# Side-chain swaps in a minibinder against an OmpA-like protein

The target is the outer membrane protein OmpA-like peptidoglycan-associated protein from Nonomuraea, possibly a single domain of it.

Target sequence: MSPFPELALAAVMSISTLADPGTPQDATYTVEDLVLPVEDIIAEVESMDGAQSESRTGEEVTVALTSDVLFAVDRWVLTAKARQRLGQVAAKIKAESAGGVVKIQGHTDDQGADAYNQALSLKRARAVQEALGRLDAGAVTFEAAGFGETKPKLPNLVDGRPSDHNRAKNRRVEIIFNVKE

Starting binder: QNKYSYIYIDDTVKNPDGEPLRVRLEMKFKYPNVELISYELYYEGDKLYATVVYEIDGKLYTKKVLLM

The two are predicted to dock like this:
Amino acid sequence: MSPFPELALAAVMSISTLADPGTPQDATYTVEDLVLPVEDIIAEVESMDGAQSESRTGEEVTVALTSDVLFAVDRWVLTAKARQRLGQVAAKIKAESAGGVVKIQGHTDDQGADAYNQALSLKRARAVQEALGRLDAGAVTFEAAGFGETKPKLPNLVDGRPSDHNRAKNRRVEIIFNVKE
Amino acid sequence: QNKYSYIYIDDTVKNPDGEPLRVRLEMKFKYPNVELISYELYYEGDKLYATVVYEIDGKLYTKKVLLM
Repeated sequence: MSPFPELALAAVMSISTLADPGTPQDATYTVEDLVLPVEDIIAEVESMDGAQSESRTGEEVTVALTSDVLFAVDRWVLTAKARQRLGQVAAKIKAESAGGVVKIQGHTDDQGADAYNQALSLKRARAVQEALGRLDAGAVTFEAAGFGETKPKLPNLVDGRPSDHNRAKNRRVEIIFNVKE
Repeated sequence: QNKYSYIYIDDTVKNPDGEPLRVRLEMKFKYPNVELISYELYYEGDKLYATVVYEIDGKLYTKKVLLM
């Protein structure tokens, strides 16, 4: 019986190169768990323009759409393109969700007042909730929340300076659901 | 030091509509003696997978991960 060597050889035969390995860091660890080498493989698949991404952790799927492609600046009315993207998200939820609650969470970057960002993020999450609720997403319910700037995806400041790239990714709505397994 | 991770970015894959995708793989391990050997991105039907090959103390391991 040799299931792992054959599987490993098959995978290696499907040639691909690692593009750019991360830097391993020196470690202090407890001895308890030296036999269990792999903890997490976390993947994010993103459109080339960075406007939409999907990530998976365990049974949870997060679809993130940037506010820049969903709304006009400082608005919470969805564009026509945003509605098309949400149609695709609804179909994914219907195909993959275990049912239950789908969370819709609004986020801003670090610019502006906290109370303003909290209110804006909630209004945006509710706009997405309303749009998904009119679509066939299967046997799910939706729960909208706004977090303002309190839960950045990436740091708004890099080396003490604003990052326009990171701020754009922080301005987003996340749609979170559990998958069948 | 309290984490061990490798990050790879692959932009050679397309969705079923032919639009390019950017795949970011972050692989986290409990300790530092893990070497990443290779990965493969592929479709089974309309689902995109990664198979990751890694080595620990001279032995090869694989892990299959659903990406989308």

All structures and changes in binding described here are computed predictions, not measurements.

## 1. Arg24→Lys

Problem: Binder Arg24, on strand 2, hydrogen-bonds backbone to backbone with target Glu44. If it becomes lysine, which way does binding move?

Solution: Probably nowhere; predicted binding stays flat, and the starting binder remains the parent sequence. The variant cannot be placed reliably, but lysine keeps the positive charge, and backbone bonding needs no arginine.

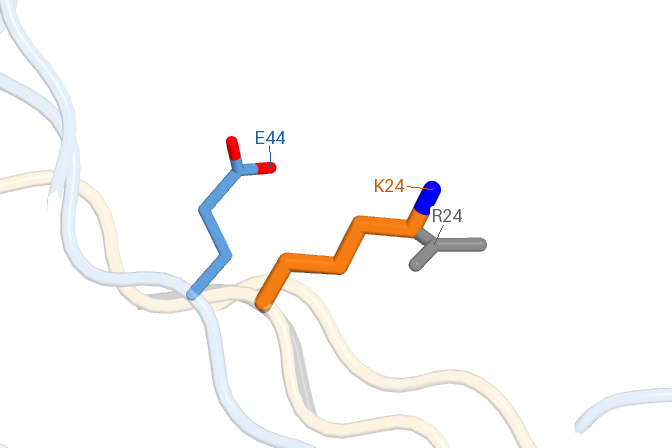
Arg24→Lys is overlaid on the parent's pose near target Glu44, with the old side chain gray, the new one orange and the target blue. The close-ups each come from a single predicted structure, whose polar contacts are dashed; the text follows the consensus of the predictions, so the two can differ.

## 2. Glu26→Arg, Leu67→Ile, Met68→Gln

Problem: Binder Glu26 pairs its backbone with target Ile42. On strand 5, Leu67 contacts target Ala43 and Arg56, and Met68 rests against target Val45. What is the expected effect of these swaps?

Solution: They are expected to diminish binding and are dropped. No dependable pose emerges. Losing methionine's nonpolar contact may contribute, but no swap can be singled out.

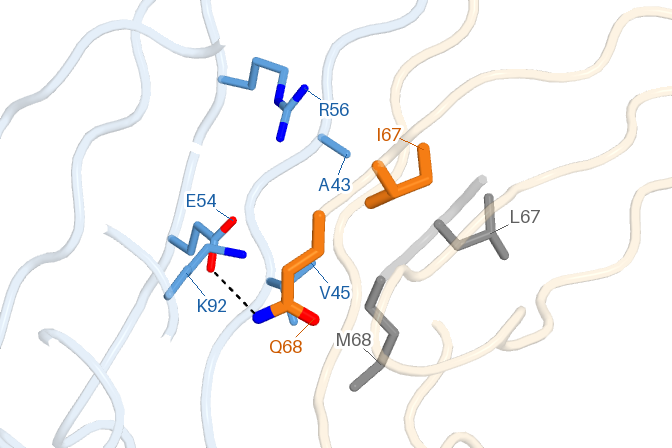
Leu67→Ile and Met68→Gln appear with target Ala43, Val45, Glu54 and Arg56.

## 3. Leu67→Ala

Problem: Binder Leu67 lies against target Ala43 and makes a backbone hydrogen bond to target Arg56. Is alanine here a favourable change?

Solution: Yes, it is predicted to be favourable, and this variant becomes the parent sequence. Ala67 only grazes target Ala43, Val45, Glu54 and Arg56. The binder shifts, bringing its Asn2 onto target Glu39 and its Met27 onto target Val38. A smaller side chain may let it settle better elsewhere.

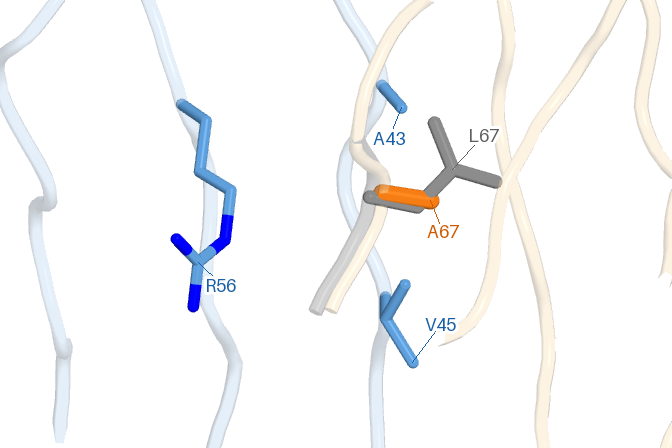
Leu67→Ala appears near target Ala43, Val45 and Arg56, with the old binder overlaid on the new pose.

## 4. Arg24→Ala, Lys30→Ala, Tyr54→Glu

Problem: Binder Arg24 pairs with target Glu44. Its loop residue Lys30 has a backbone bond to target Pro37 and a salt bridge to target Glu39, while Tyr54, on strand 4, touches target Val38. Is this variant a downgrade?

Solution: Yes, a predicted downgrade, so the parent sequence stays. The pose is uncertain. Removing the salt bridge or putting a charge beside a nonpolar valine could each be costly.

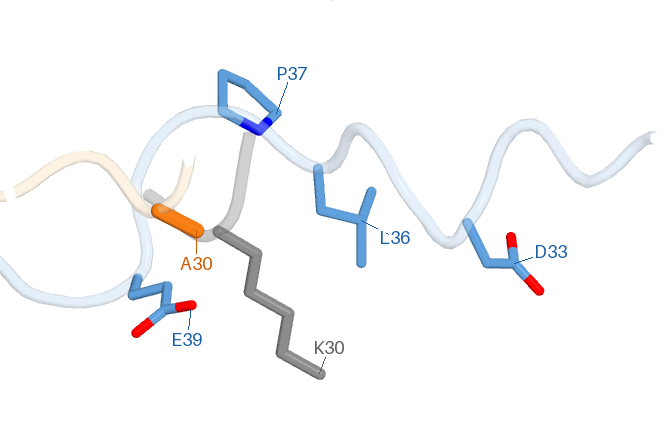
Lys30→Ala appears with target Asp33, Leu36, Pro37 and Glu39.

## 5. Arg24→Lys alongside Ala67

Problem: Binder Arg24 still pairs with target Glu44. With Ala67 now present, does the lysine variant bind better or worse?

Solution: Neither; predicted binding is about the same, and the swap is not kept. Lys24 retains the backbone pairing, which may explain the tolerance. The shifted binder loses its Asn2 and Met27 contacts gained in variant 3, plus Lys28's backbone bond to target Glu39.

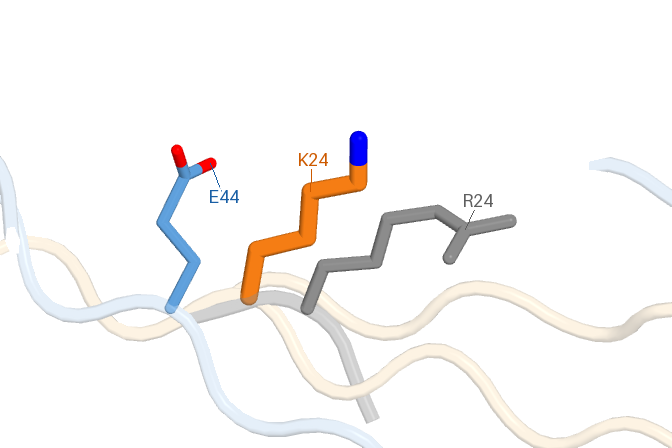
Arg24→Lys appears beside target Glu44.

## 6. Lys3→Glu

Problem: Binder Lys3 sits in a loop without lasting target contact. If its charge is reversed, where does binding go?

Solution: Most likely nowhere, by prediction, so the parent sequence stands. Glu3 also makes no stable contact. The pose moves, and target Glu39 loses both its contact with binder Asn2 and its salt bridge with binder Lys30, suggesting that neither is essential.

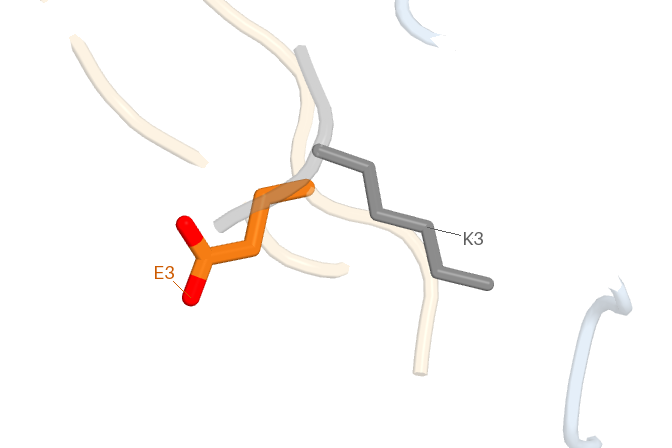
Lys3→Glu appears with the old binder overlaid on the new pose and no target residue close enough to draw.

## 7. Asn2→Thr, Tyr31→Leu, Ser38→Gln

Problem: Binder loop residues Asn2 and Tyr31 touch target Glu39 and Pro37 respectively, while Ser38, on strand 3, brushes target Phe4. What effect should these swaps have?

Solution: Essentially none is expected, and they are not retained. In the shifted pose, Thr2 and Gln38 lack steady contacts, while Leu31 still meets target Pro37. Leucine seems able to supply the nonpolar surface that tyrosine offers.

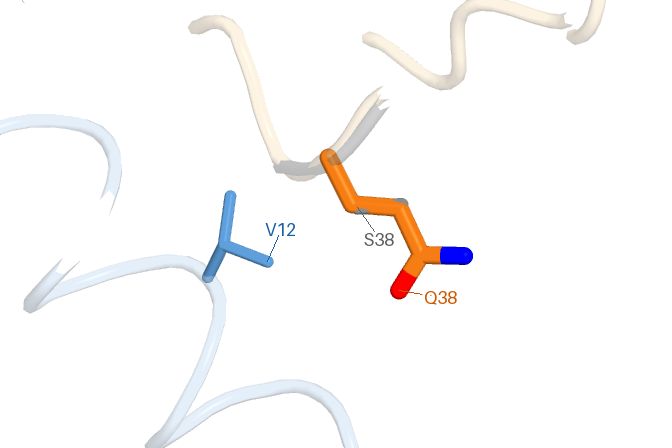
Ser38→Gln appears near target Val12, with the old binder overlaid on the new pose.

## 8. Ile9→Val

Problem: Binder Ile9, on strand 1, has no persistent target contact. Is shortening it to valine favourable?

Solution: It is predicted to be neutral, and Ile9 stays. The pose shifts, but valine finds no regular partner either, so the missing carbon probably matters little.

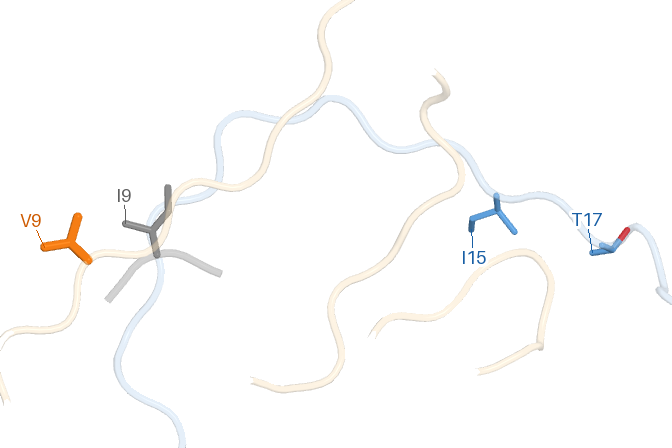
Ile9→Val appears with target Ile15 and Thr17.

## 9. Met27→Lys, Val52→Phe, Val65→Leu

Problem: Binder Met27, Val52 and Val65 converge on target Ile41 from strands 2, 4 and 5. Met27 also touches target Val38. Should this variant count as a downgrade?

Solution: Yes, a large predicted downgrade, and it is discarded. No reliable pose is found. Lysine may bury a charge in this hydrophobic cluster, and the two larger side chains may crowd it, but their effects cannot be separated.

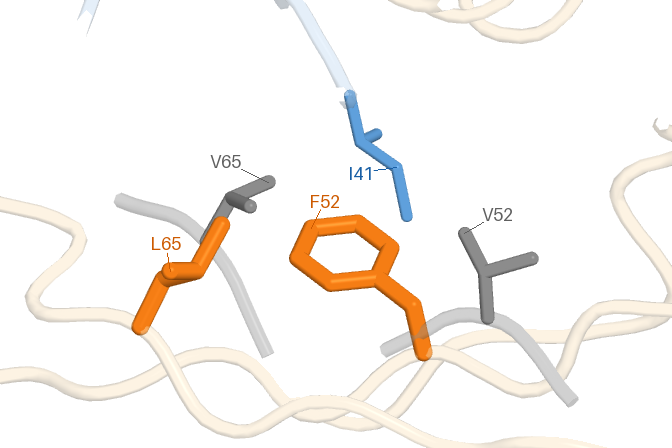
Val65→Leu and Val52→Phe are overlaid on the parent's pose near target Ile41.

## 10. Glu26→Phe

Problem: Binder Glu26, on strand 2, bonds through its backbone to target Ile42. Does the phenylalanine variant bind better or worse?

Solution: Neither; modelled binding is about the same, and Glu26 stays. Phe26 keeps the pairing and leans on target Glu44. As the pose shifts, binder Arg24 gains salt bridges to target Glu44 and Glu46 but nears the like-charged target Lys169. Binder Arg22 moves away from that lysine and loses its own Glu46 bridge. These changes may cancel.

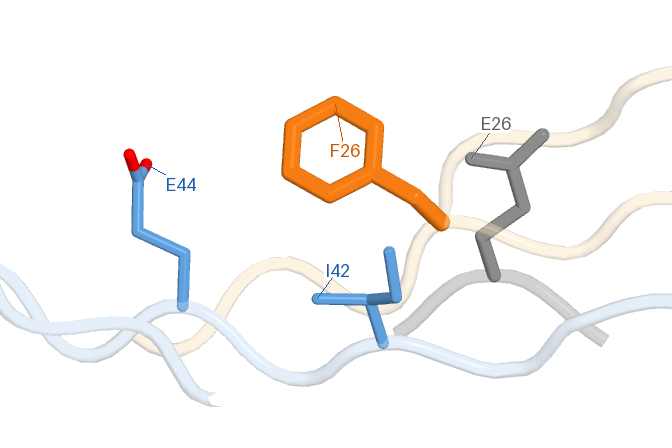
Glu26→Phe appears with target Ile42 and Glu44.

## 11. Lys28→Arg

Problem: Binder Lys28, on strand 2, pairs with the backbone of target Glu39 and Asp40 and lies against target Asp40 and Ile42. Which way would arginine move binding?

Solution: Predicted binding stays flat, and the parent sequence is unchanged. Despite a shift and lost packing against Asp40, Arg28 keeps the charge, backbone bonds and Ile42 contact, which apparently suffices.

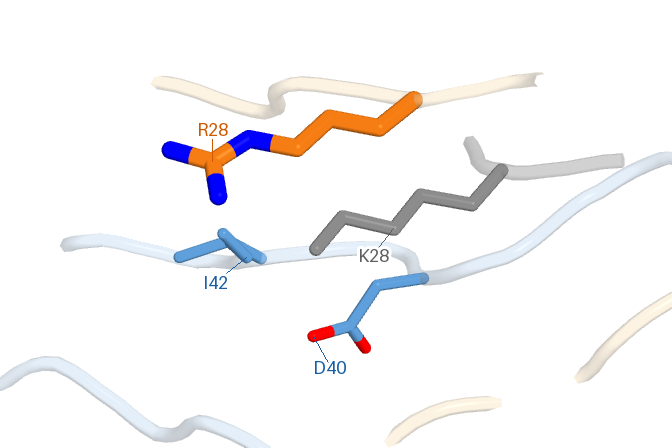
Lys28→Arg appears with target Asp40 and Ile42.

## 12. Met68→Asn

Problem: Met68, the binder's last residue, rests against target Val45. What is the expected effect of asparagine here?

Solution: It is expected to diminish binding, so Met68 stays. The new contacts are uncertain, but a short polar amide probably covers valine less well than a long nonpolar chain does.

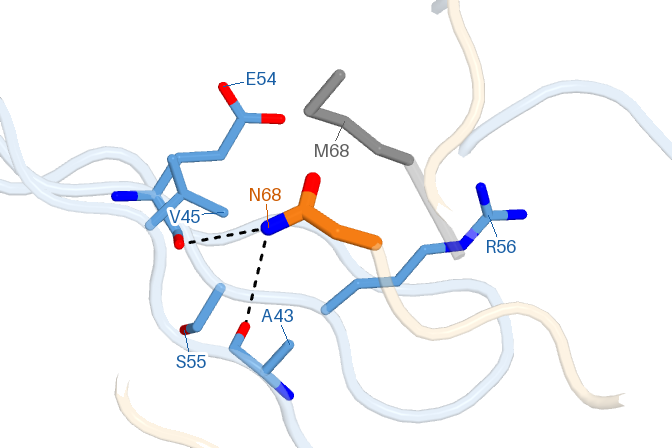
Met68→Asn appears with target Ala43, Val45, Glu54, Ser55 and Arg56.

## 13. Pro20→Phe, Arg24→Met, Lys28→Phe

Problem: Along binder strand 2, Pro20 touches target Met48, Arg24 pairs with target Glu44, and Lys28 pairs with target Glu39 and Asp40. Are these hydrophobic swaps favourable?

Solution: No, they are predicted to be strongly unfavourable and are dropped. There is no trustworthy pose. Removing two positive charges opposite an acidic strand is one plausible cause, and replacing the rigid proline is another.

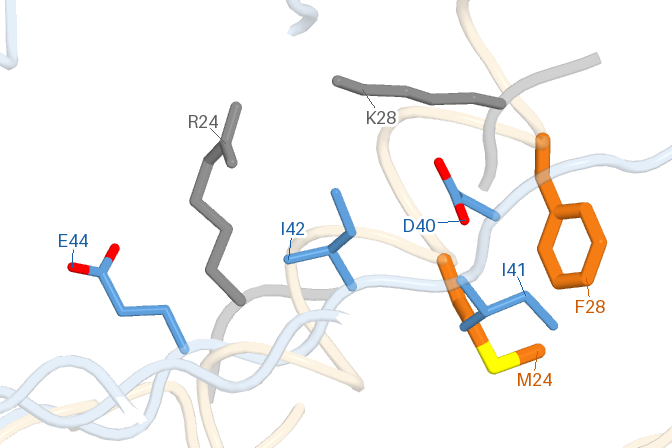
Lys28→Phe and Arg24→Met are overlaid on the parent's pose near target Asp40, Ile41, Ile42 and Glu44.

## 14. Met68→Glu

Problem: Binder Met68 contacts target Val45. Is glutamate here a downgrade from the parent sequence?

Solution: Yes, a large predicted one, and it is not kept. The variant cannot be placed with confidence. Glutamate probably sacrifices nonpolar contact, as asparagine would, and adds a charge that nearby target Glu54 may repel. The decline of variant 2, which carries Gln68, also fits a nonpolar preference.

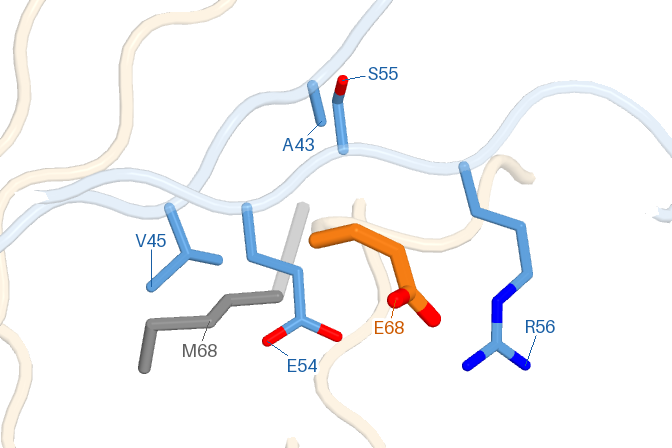
Met68→Glu appears with target Ala43, Val45, Glu54, Ser55 and Arg56.

## 15. Asn2→Tyr, Lys30→Asn, Ile37→His

Problem: Binder Asn2 touches target Glu39. Binder Lys30 salt-bridges that glutamate and pairs with target Pro37, while Ile37, on strand 3, grazes target Phe4. Does this variant bind better or worse?

Solution: Far better, by prediction, and it becomes the parent sequence. Tyr2 has no steady contact, and His37 only brushes target Thr17. Asn30 gives up the salt bridge but keeps the backbone bond and packing.

In the shifted pose, binder Lys28 takes over the bridge to target Glu39, and binder Arg24 gains one to target Glu44 while nearing target Lys169. Binder Arg22 loses its bridge to target Glu46 and its contact with target Met48, and Lys28 leaves target Ile42. The rearranged charge pairs may help, but the contacts neither explain so large a gain nor single out one swap.

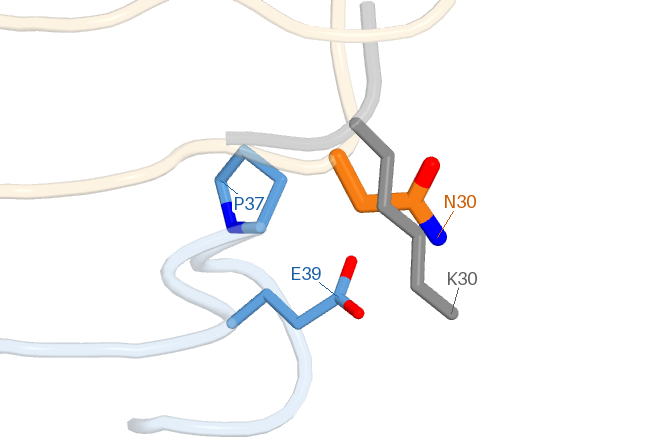
Lys30→Asn appears near target Pro37 and Glu39, with the old binder overlaid on the new pose.

## What this target wants from a binder

The best design is variant 15, which carries Asn2→Tyr, Lys30→Asn, Ile37→His and Leu67→Ala. Its interface is confidently modelled, and it is predicted to bind far better than the start.

Final binder: QYKYSYIYIDDTVKNPDGEPLRVRLEMKFNYPNVELHSYELYYEGDKLYATVVYEIDGKLYTKKVLAM

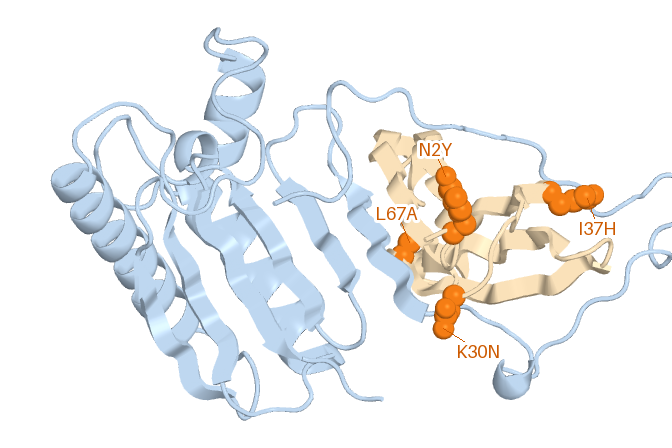
The final complex shows the target in pale blue and the binder in pale orange, with side chains that differ from the start as orange spheres.

The predictions favour backbone pairing between binder positions 22, 24, 26, 28 and 30 and the target stretch from Pro37 to Glu46. Lysine or arginine suits positions 24 and 28, opposite acidic residues, whereas 26 tolerates phenylalanine and 30 needs no charge.

They also favour nonpolar packing beside that seam: binder Leu21, Val23 and Met68 against target Val45, binder Leu25 against target Ala43, binder Met27 and Val65 against target Ile41, and binder Phe29 and Tyr31 against target Pro37. At binder position 67, small alanine is preferred to leucine.

The clearest thing to avoid is a polar or acidic residue at binder position 68. Less certainly, because the swaps come in groups, the predictions disfavour charge or extra bulk around target Ile41, an acid at binder position 54, and stripping the positive charges from strand 2.